Scientist: A proline sits in a loop on the target, beside a helix rich in arginine. The protein is a gamma-glutamylcyclotransferase from Gammaproteobacteria, and we have an 84-residue minibinder to edit.

Target: MTTYLYAAYGSNLHPTRLVRRVPSAKLIDTARVPGFDLHFHKRSVDGSAKCDIVAAAGEIHVAVFEILLKEKPLLDKVEGLGIGYDEMQIAVPGVGGCWAYKAIDSHIEPTLISYTWYKAMVLLGCEFHGFPDRYTQKVREVAHQRDQDEQRHQENSLLVEGMRNGT

Starting binder: MLTEEQLKKLAVILEDFPDIVLKIVEIIDELIKKGLNANTPEKREKAKEYVIKQMREEGVTDEKLLSLLFEFSLDLAKEAYQGN

Predicted starting complex, target first:
């Protein structure tokens, strides 16, 4: 079966979360990718900020997953490809070309604040992969706010707990 | 909530797994637009019954399978635009 490579830098870093979206996902590597900075500025339908990457002199850390090509439309749907995210190839050292999502300019909103549960998912992904402390500390310092939609908050808090416990 | 093993089994058994899921997600999206957002147990069961009925008309008739696919597809639909 044909596969493709996906480089995750946000909440999809953690395999527990990604497999629930694209069941075939298999973690194959992690890598430092120079030439980008991680930002929490992509406008979500839920009114909060989600992750993006921006060309810069810095670096990001990614998890590379191999996914069945037939499942790509599932991940594209979750990410809102063509609405708030576009896709791009990035060169991942030691791996090669990987697909990654990139915020469309109209959905860059630097004043938005991520929900606490979203930031927690990104942070857990960084911790799961053992990314460098300096990088992970930058994620810890990102501003966050409690999600005022109580049901959404509770549902996502359960997901976060599952990611912490490895379930 | 579906286990990782259940999800992997569904993906292997169904050649058309992604296509069926996306069809169910489309149905769920339309229900949400009409105010049936599956955010209570009652609304969830109504949405599931409707999805199963619609998918039977598309030729997918195994109700137990459709129940599992509904749960996966509902999670996917809820997380659209929340990821990454």
């Amino acid at each position: 079966m044909t596969t493709y490579l996906y480089a995750a830098y946000g909440s999809n870093l953690h395999p527990t979360r990604l497999v629930r979206r694209v069941p075939s996902a298999k973690l194959i590597d992690t890598a430092r990718v120079p030439g980008f900075d991680l930002h929490f500025h992509k406008r979500s339908v839920d009114g909060s900020a989600k992750c993006d990457i921006v060309a810069a002199a810095g670096e990001i850390h990614v998890a590379v997953f191999e996914i069945l090509l037939k499942e790509k439309p599932l991940l594209d749907k979750v990410e809102g490809l063509g609405i708030g995210y576009d896709e791009m190839q990035i060169a991942v050292p030691g791996v090669g070309g990987c697909w990654a999502y990139k915020a469309i300019d109209s959905h860059i909103e630097p004043t938005l604040i991520s929900y606490t549960w979203y930031k927690a998912m990104v942070l857990l992904g960084c911790e799961f992969h053992g990314f460098p402390d300096r990088y992970t500390q930058k994620v810890r310092e990102v501003a966050h706010q409690r999600d005022q939609d109580e049901q959404r908050h509770q549902e996502n808090s359960l997901l976060v707990e599952g990611m912490r416990n490895g379930t | 909530m579906l286990t990782e093993e259940q999800l992997k089994k569904l993906a292997v058994i169904l050649e058309d797994f992604p296509d069926i899921v996306l069809k169910i997600v489309e149905i769920i999206d339309e229900l949400i637009k009409k105010g049936l957002n599956a955010n209570t147990p009652e609304k969830r069961e109504k949405a599931k019954e409707y999805v199963i009925k619609q998918m039977r008309e598309e030729g997918v008739t195994d109700e137990k399978l459709l129940s599992l696919l509904f749960e996966f597809s509902l999670d996917l639909a809820k997380e659209a635009y929340q990821g990454n």

How do they meet?

Colleague: All the structures and outcomes here are computational predictions, not experimental measurements. In the starting model, the binder's first and third helices lie against the target's Pro23 and Leu74, with acidic side chains reaching toward the target's Arg17, Arg20, Arg21 and Lys77.

Scientist: The first round combines V25T and K78L. Binder Val25 grazes target Lys77, while binder Lys78 forms a salt bridge with target Glu155. What happens?

Colleague: The modelled interaction gets much weaker. Thr25 rests against Lys77, but Leu78 finds no lasting partner. Losing the charge pair may matter, though the edits aren't tested separately.

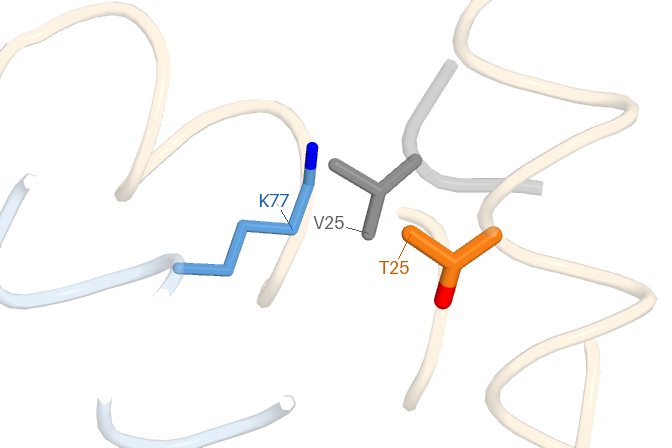
V25T beside target Lys77, with the old side chain gray, the new one orange and target residues blue. Only one of the repeated predictions is pictured each time, with dashes for its possible hydrogen bonds; the text follows the consensus of the predictions, so the two can differ.

Scientist: What about N39L with F72R? Binder Asn39 brushes target Gln151, and Phe72, in the third helix, lies against target Pro23 and Leu74.

Colleague: The modelled interface deteriorates sharply. Leu39 makes no steady contact, and Arg72 leaves the nonpolar patch to hydrogen-bond with the backbone of target Arg20. Trading a greasy ring for a positive charge near arginines is a plausible cause, but Leu39 could contribute.

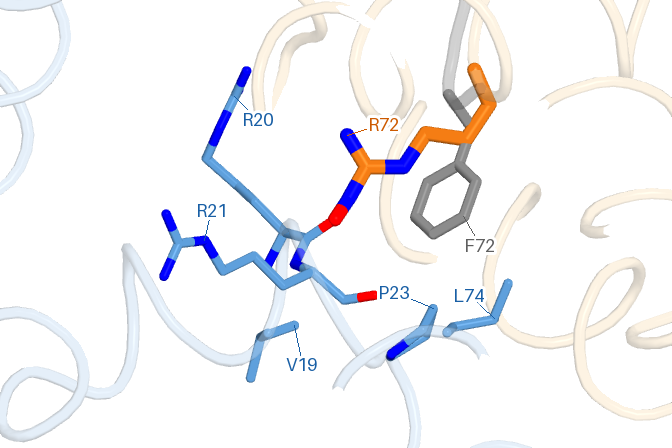
F72R among target Arg20, Arg21, Pro23 and Leu74.

Scientist: And L2F? Leu2, at the binder's beginning, only skims target Arg20.

Colleague: It is predicted to weaken binding greatly. Phe2 has no stable partner, and the first helix resettles, with Leu10 and Leu14 replacing Leu7 and Phe17 on target Pro23. The contacts don't explain so large a loss.

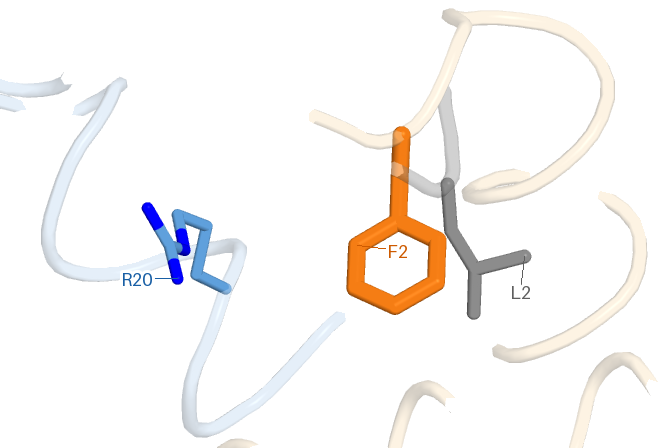
L2F near target Arg20.

Scientist: Q82N shortens a residue in the binder's tail that lightly contacts target Ser44, Asp46, Lys50, Trp117, Arg152 and Asn156.

Colleague: The modelled interaction is about unchanged. Asn82 keeps most of those glancing contacts, so the amide's reach seems unimportant here. We keep the starting design.

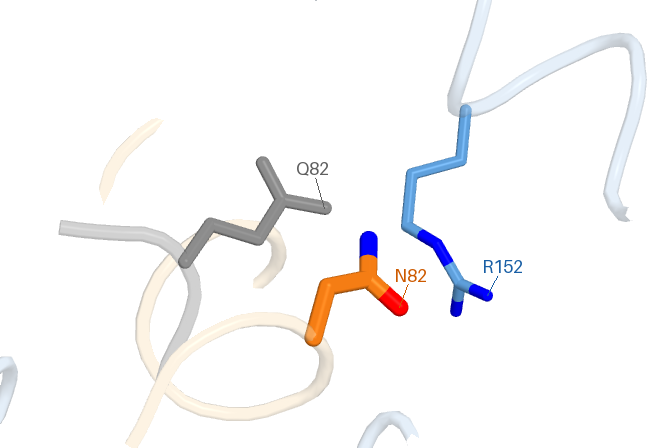
Q82N near target Arg152, with the old binder laid onto the new pose.

Scientist: How does L76M fare? Binder Leu76 nestles among target Arg21, Leu74 and Val78.

Colleague: Predicted binding holds level. Met76 touches the same residues, suggesting that another flexible nonpolar chain can fill this space. The edit isn't kept.

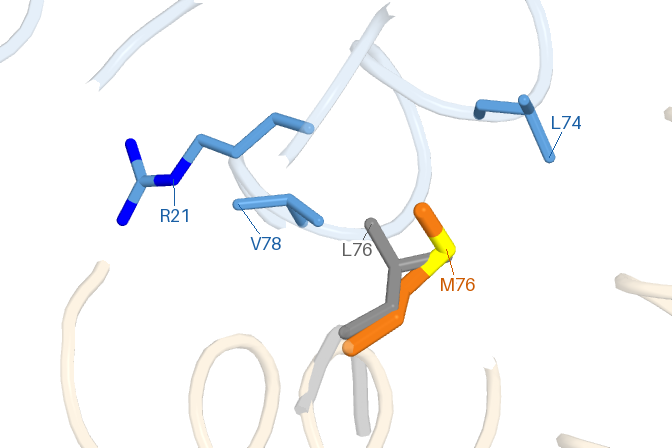
L76M against target Arg21, Leu74 and Val78.

Scientist: Now take E79Q with Y81G. Binder Glu79 forms salt bridges with target Arg17 and Arg21, and Tyr81, in the tail, just brushes target Val45.

Colleague: The modelled interface improves, and this becomes the best design so far. Gln79 hydrogen-bonds to Arg21 and leans on target Val78. Binder Gly81, Gln82 and Gly83 all make backbone hydrogen bonds with Val78. Glycine's small size and flexibility may let the tail settle, although neither edit is isolated.

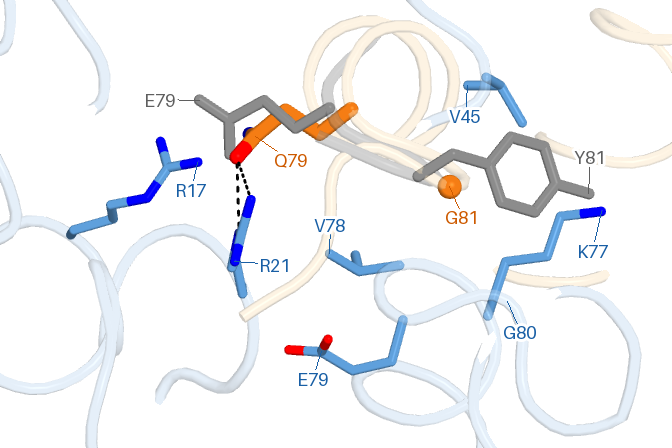
Y81G and E79Q around target Arg17, Arg21, Val45 and Val78.

Scientist: From there, what do F17M and G83Y do? Binder Phe17 covers target Pro23 and Leu74, while Gly83 bonds through its backbone to target Arg21 and Val78.

Colleague: Together they are predicted to weaken binding severely. The pose shifts, Met17 loses hold of the target, and Tyr83 makes only passing contacts. A bulky ring may not fit where glycine lay, but the loss of Phe17 could also count.

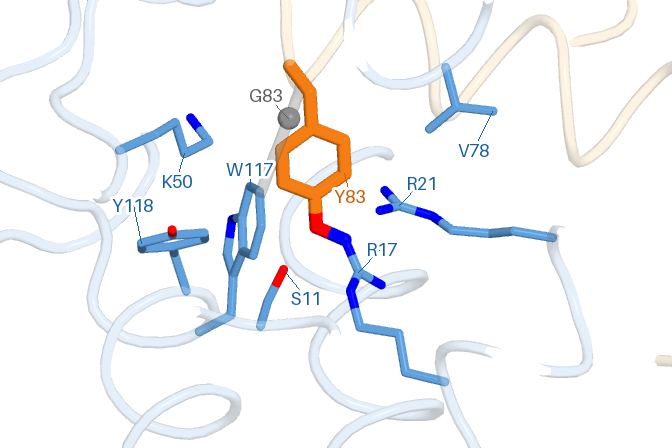
G83Y near target Arg21, Val78 and Trp117.

Scientist: Consider V25Q with N39Y. The old binder residues only graze target Lys77 and Gln151, respectively.

Colleague: The modelled interaction gets weaker. Gln25 skims target Leu74 and Lys77, and Tyr39 has no steady partner. Neither larger side chain gains a firm contact, and the reason for the decline is unclear.

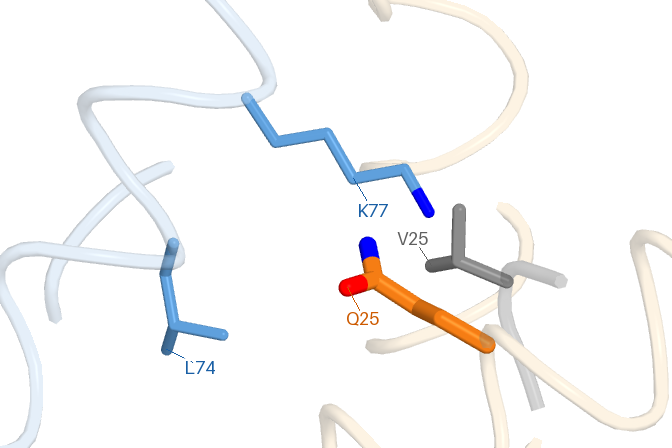
V25Q beside target Leu74 and Lys77.

Scientist: G81D puts an acid in the tail, where binder Gly81 shares a backbone hydrogen bond with target Val78.

Colleague: The modelled interface deteriorates. Yet Asp81 keeps that bond, forms a salt bridge with target Lys42 and hydrogen-bonds with Ser44 and Val45. Meanwhile, binder Phe17 leaves target Pro23 and Leu74. Perhaps the new bonds don't repay the cost of stripping water from a charge or restricting the tail.

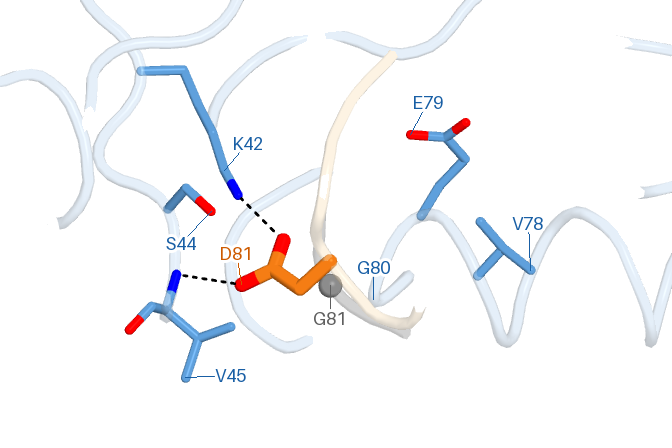
G81D among target Lys42, Ser44, Val45 and Val78.

Scientist: What of A11R with Q79I? Binder Ala11 sits lightly against target Pro23, Lys70 and Glu71, and Gln79 hydrogen-bonds to Arg21 and touches Val78.

Colleague: Predicted binding weakens a great deal. Arg11 lies on target Pro23 and Ser24. Ile79 still touches Arg21 and Val78, but its side chain cannot hydrogen-bond. Leaving the arginine without that polar partner may hurt, as may the extra bulk at binder position 11.

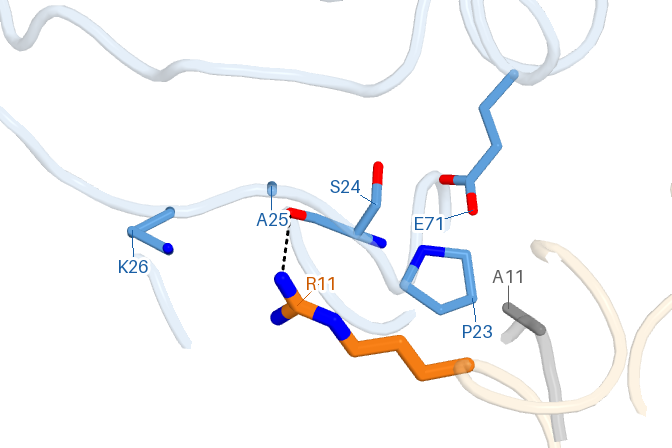
A11R beside target Pro23, Ser24 and Glu71.

Scientist: This round joins K9E, P18A and Q79E. Binder Lys9 has no steady contact, Pro18 rests on target Lys70, Glu71 and Leu74, and Gln79 still meets Arg21 and Val78.

Colleague: The modelled interaction gets stronger, so all three carry forward. Glu79 regains its salt bridges with target Arg17 and Arg21, Ala18 touches Lys70, and Glu9 stays unengaged. Binder Leu10 and Leu14 now cover Pro23, although that shift also appears in weaker designs. Added negative charge may suit this basic surface, and alanine generally fits a helix better than proline, but the credit can't be divided.

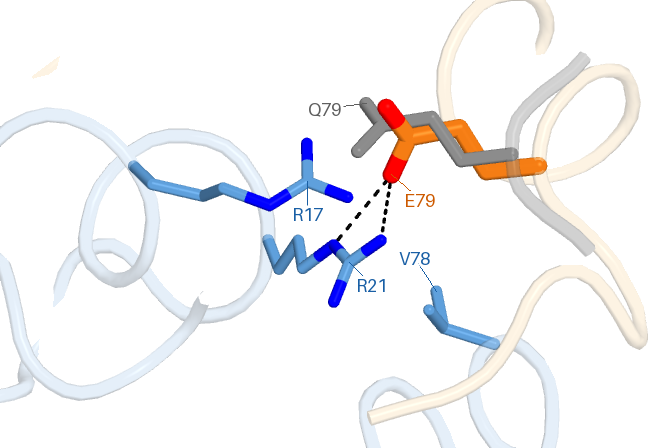
Q79E with target Arg17, Arg21 and Val78.

Scientist: How about L14A with A80V? Binder Leu14 now lies on target Pro23 and Glu71, and Ala80 on Lys77.

Colleague: There is a steep deterioration in the modelled interface. Val80 still meets Lys77, but Ala14 only brushes target Lys70, and binder Leu10 also leaves Pro23. Alanine is probably too short to replace leucine, though Val80 may share the blame.

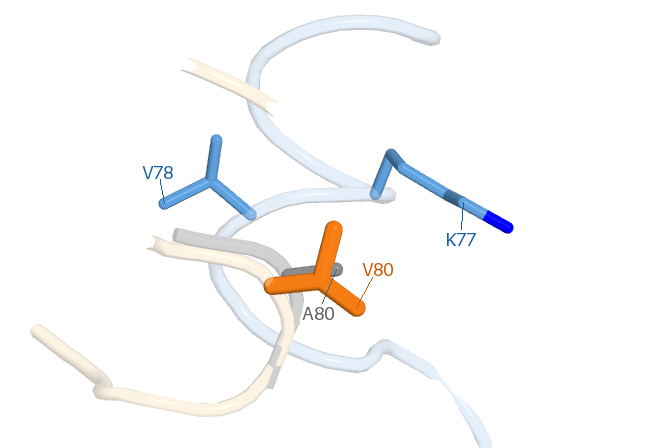
A80V beside target Lys77 and Val78.

Scientist: Then try L14Y, E15Q and N39Y. Binder Leu14 has those same partners, Glu15 touches target Met1, and Asn39 has no lasting contact.

Colleague: That combination is predicted to weaken binding greatly. Tyr14 merely skims target Lys70, Gln15 skims Met1 and Lys70, and Tyr39 remains unengaged. Both a smaller and a larger replacement lose Pro23, hinting that leucine's shape matters, though each comes with other edits.

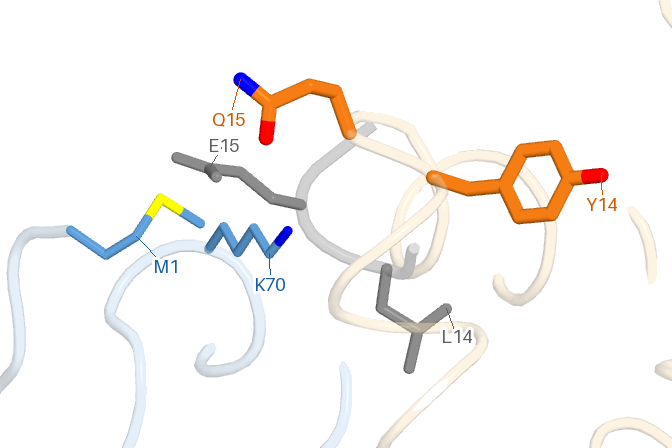
E15Q and L14Y near target Met1 and Lys70, with the old binder laid onto the new pose.

Scientist: L7V trims a first-helix residue that rests against target Arg20.

Colleague: The modelled interaction gets weaker. Val7 contacts target Val19 instead. Leucine's extra length probably lets it reach the nonpolar stem of the arginine.

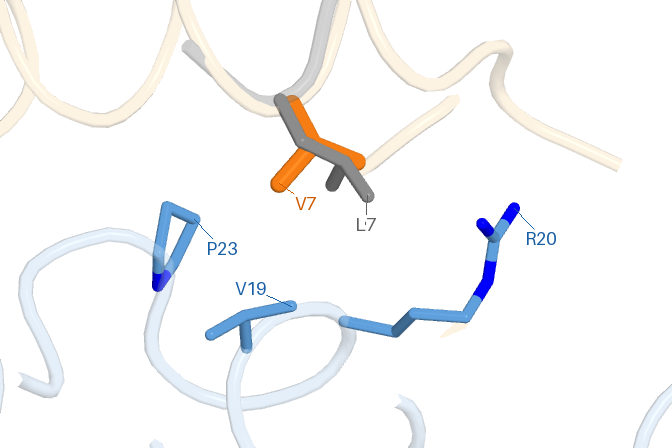
L7V near target Val19, Arg20 and Pro23.

Scientist: And E26N? Glu26, also in the binder's first helix, has no steady partner.

Colleague: It is predicted to strengthen binding, giving a new best design so far. Asn26 hydrogen-bonds to target Lys77, binder Asp29 settles against that lysine, and binder Asp19 gains a salt bridge with target Lys70. The shorter amide seems better placed than the acid, so geometry may count for more than charge here.

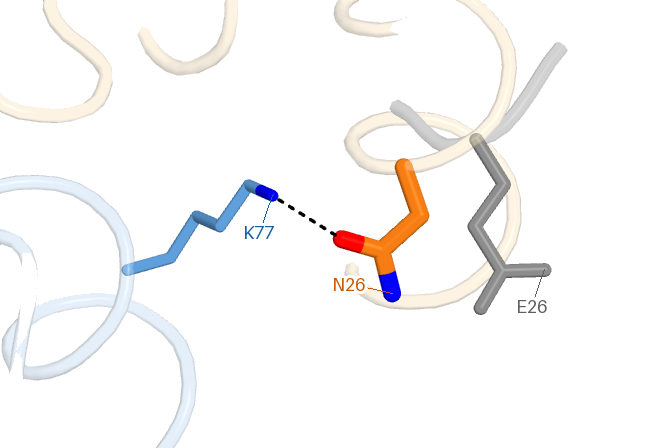
E26N beside target Lys77.

Scientist: F72Y adds just a hydroxyl to the binder ring lying on target Arg21, Pro23 and Leu74.

Colleague: The modelled interface deteriorates badly. Tyr72 hydrogen-bonds to the backbone of target Arg20 and Arg21 but leaves Pro23 and Leu74, and binder Leu10 and Leu14 lose Pro23 too. In this setting, satisfying the hydroxyl appears to disturb the nonpolar packing.

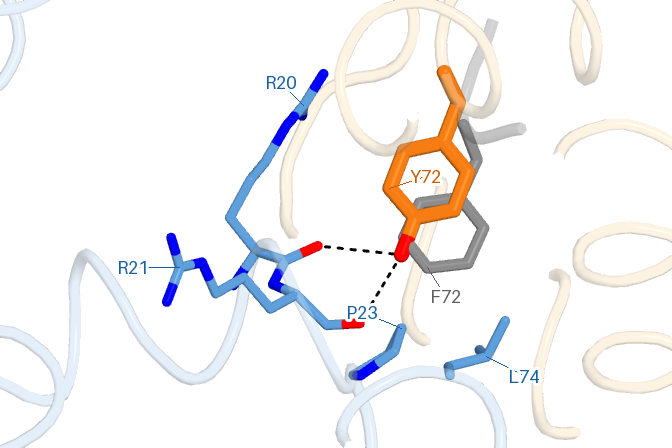
F72Y among target Arg20, Arg21, Pro23 and Leu74.

Scientist: Suppose F72Y comes with E15K and D75E. Binder Phe72 starts as before, Glu15 touches target Met1 and Leu68, and Asp75 has no steady contact.

Colleague: Predicted binding stays about level with the best design so far, which we keep. Tyr72 bonds to the backbone of target Arg21 while staying on Pro23 and Leu74. Lys15 touches Met1, and the longer Glu75 reaches Arg20 for a salt bridge, which might offset a cost of the tyrosine.

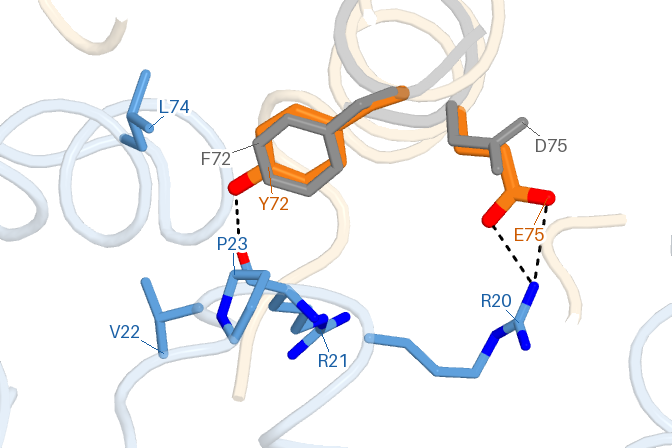
F72Y and D75E around target Arg20, Arg21, Pro23 and Leu74.

Scientist: And E15K and F72Y with I32M instead? Binder Glu15 and Phe72 begin with the same partners, and Ile32 has none that lasts.

Colleague: The modelled interaction gets far weaker. Tyr72 still covers target Pro23 and Leu74, Lys15 touches Met1 and bonds through its backbone to Lys70, and Met32 stays unengaged. Binder Asp19 loses its salt bridge with Lys70. Displacement of the ring thus can't explain every tyrosine result. This fits a benefit from Glu75, but harm from Met32 is also possible.

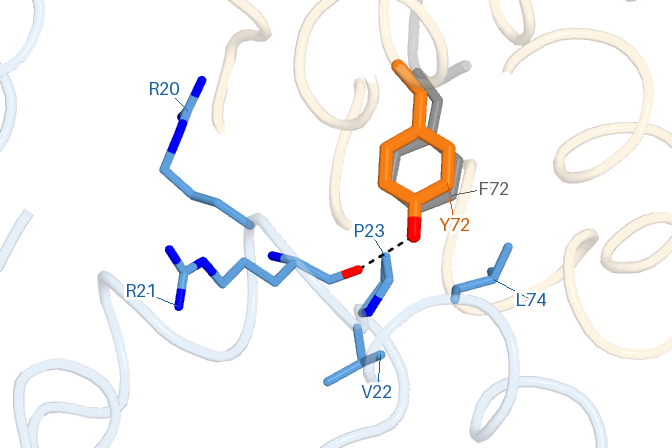
F72Y beside target Arg20, Arg21, Pro23 and Leu74.

Scientist: Which design comes out best overall?

Colleague: The one carrying K9E, P18A, E26N and Y81G, with Glu79 restored. Its modelled interaction is far stronger than the start's, and the interface is predicted with confidence.

Final binder: MLTEEQLKELAVILEDFADIVLKIVNIIDELIKKGLNANTPEKREKAKEYVIKQMREEGVTDEKLLSLLFEFSLDLAKEAGQGN

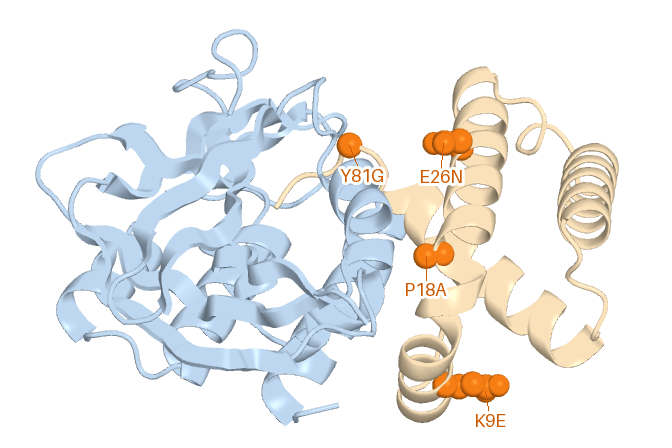
The whole final complex, with the target pale blue, the binder pale orange and side chains that differ from the start as orange spheres.

Scientist: So what does this target want from a binder?

Colleague: The predictions favor nonpolar cover for target Pro23 and Leu74, supplied by binder Leu10, Ala11, Leu14, Val21, Leu22, Phe72 and Leu76, where methionine also serves. Binder Leu7 provides the length to reach target Arg20. Around that patch, they favor acidic or amide partners for the target's basic residues: binder Glu79 for Arg21, Asp19 for Lys70, and Asn26 and Asp29 for Lys77. Glycines at binder positions 81 and 83 go with a tail whose backbone bonds to target Val78.

They disfavor shortening Leu7, enlarging Leu2 or putting aspartate at 81, and, less certainly, replacing Leu14 or adding bulk at 83. Polar replacements for Phe72 at best break even, and only with other edits. A new salt bridge or hydrogen bond is not enough to predict stronger binding, especially when the packing around Pro23 and Leu74 is disturbed.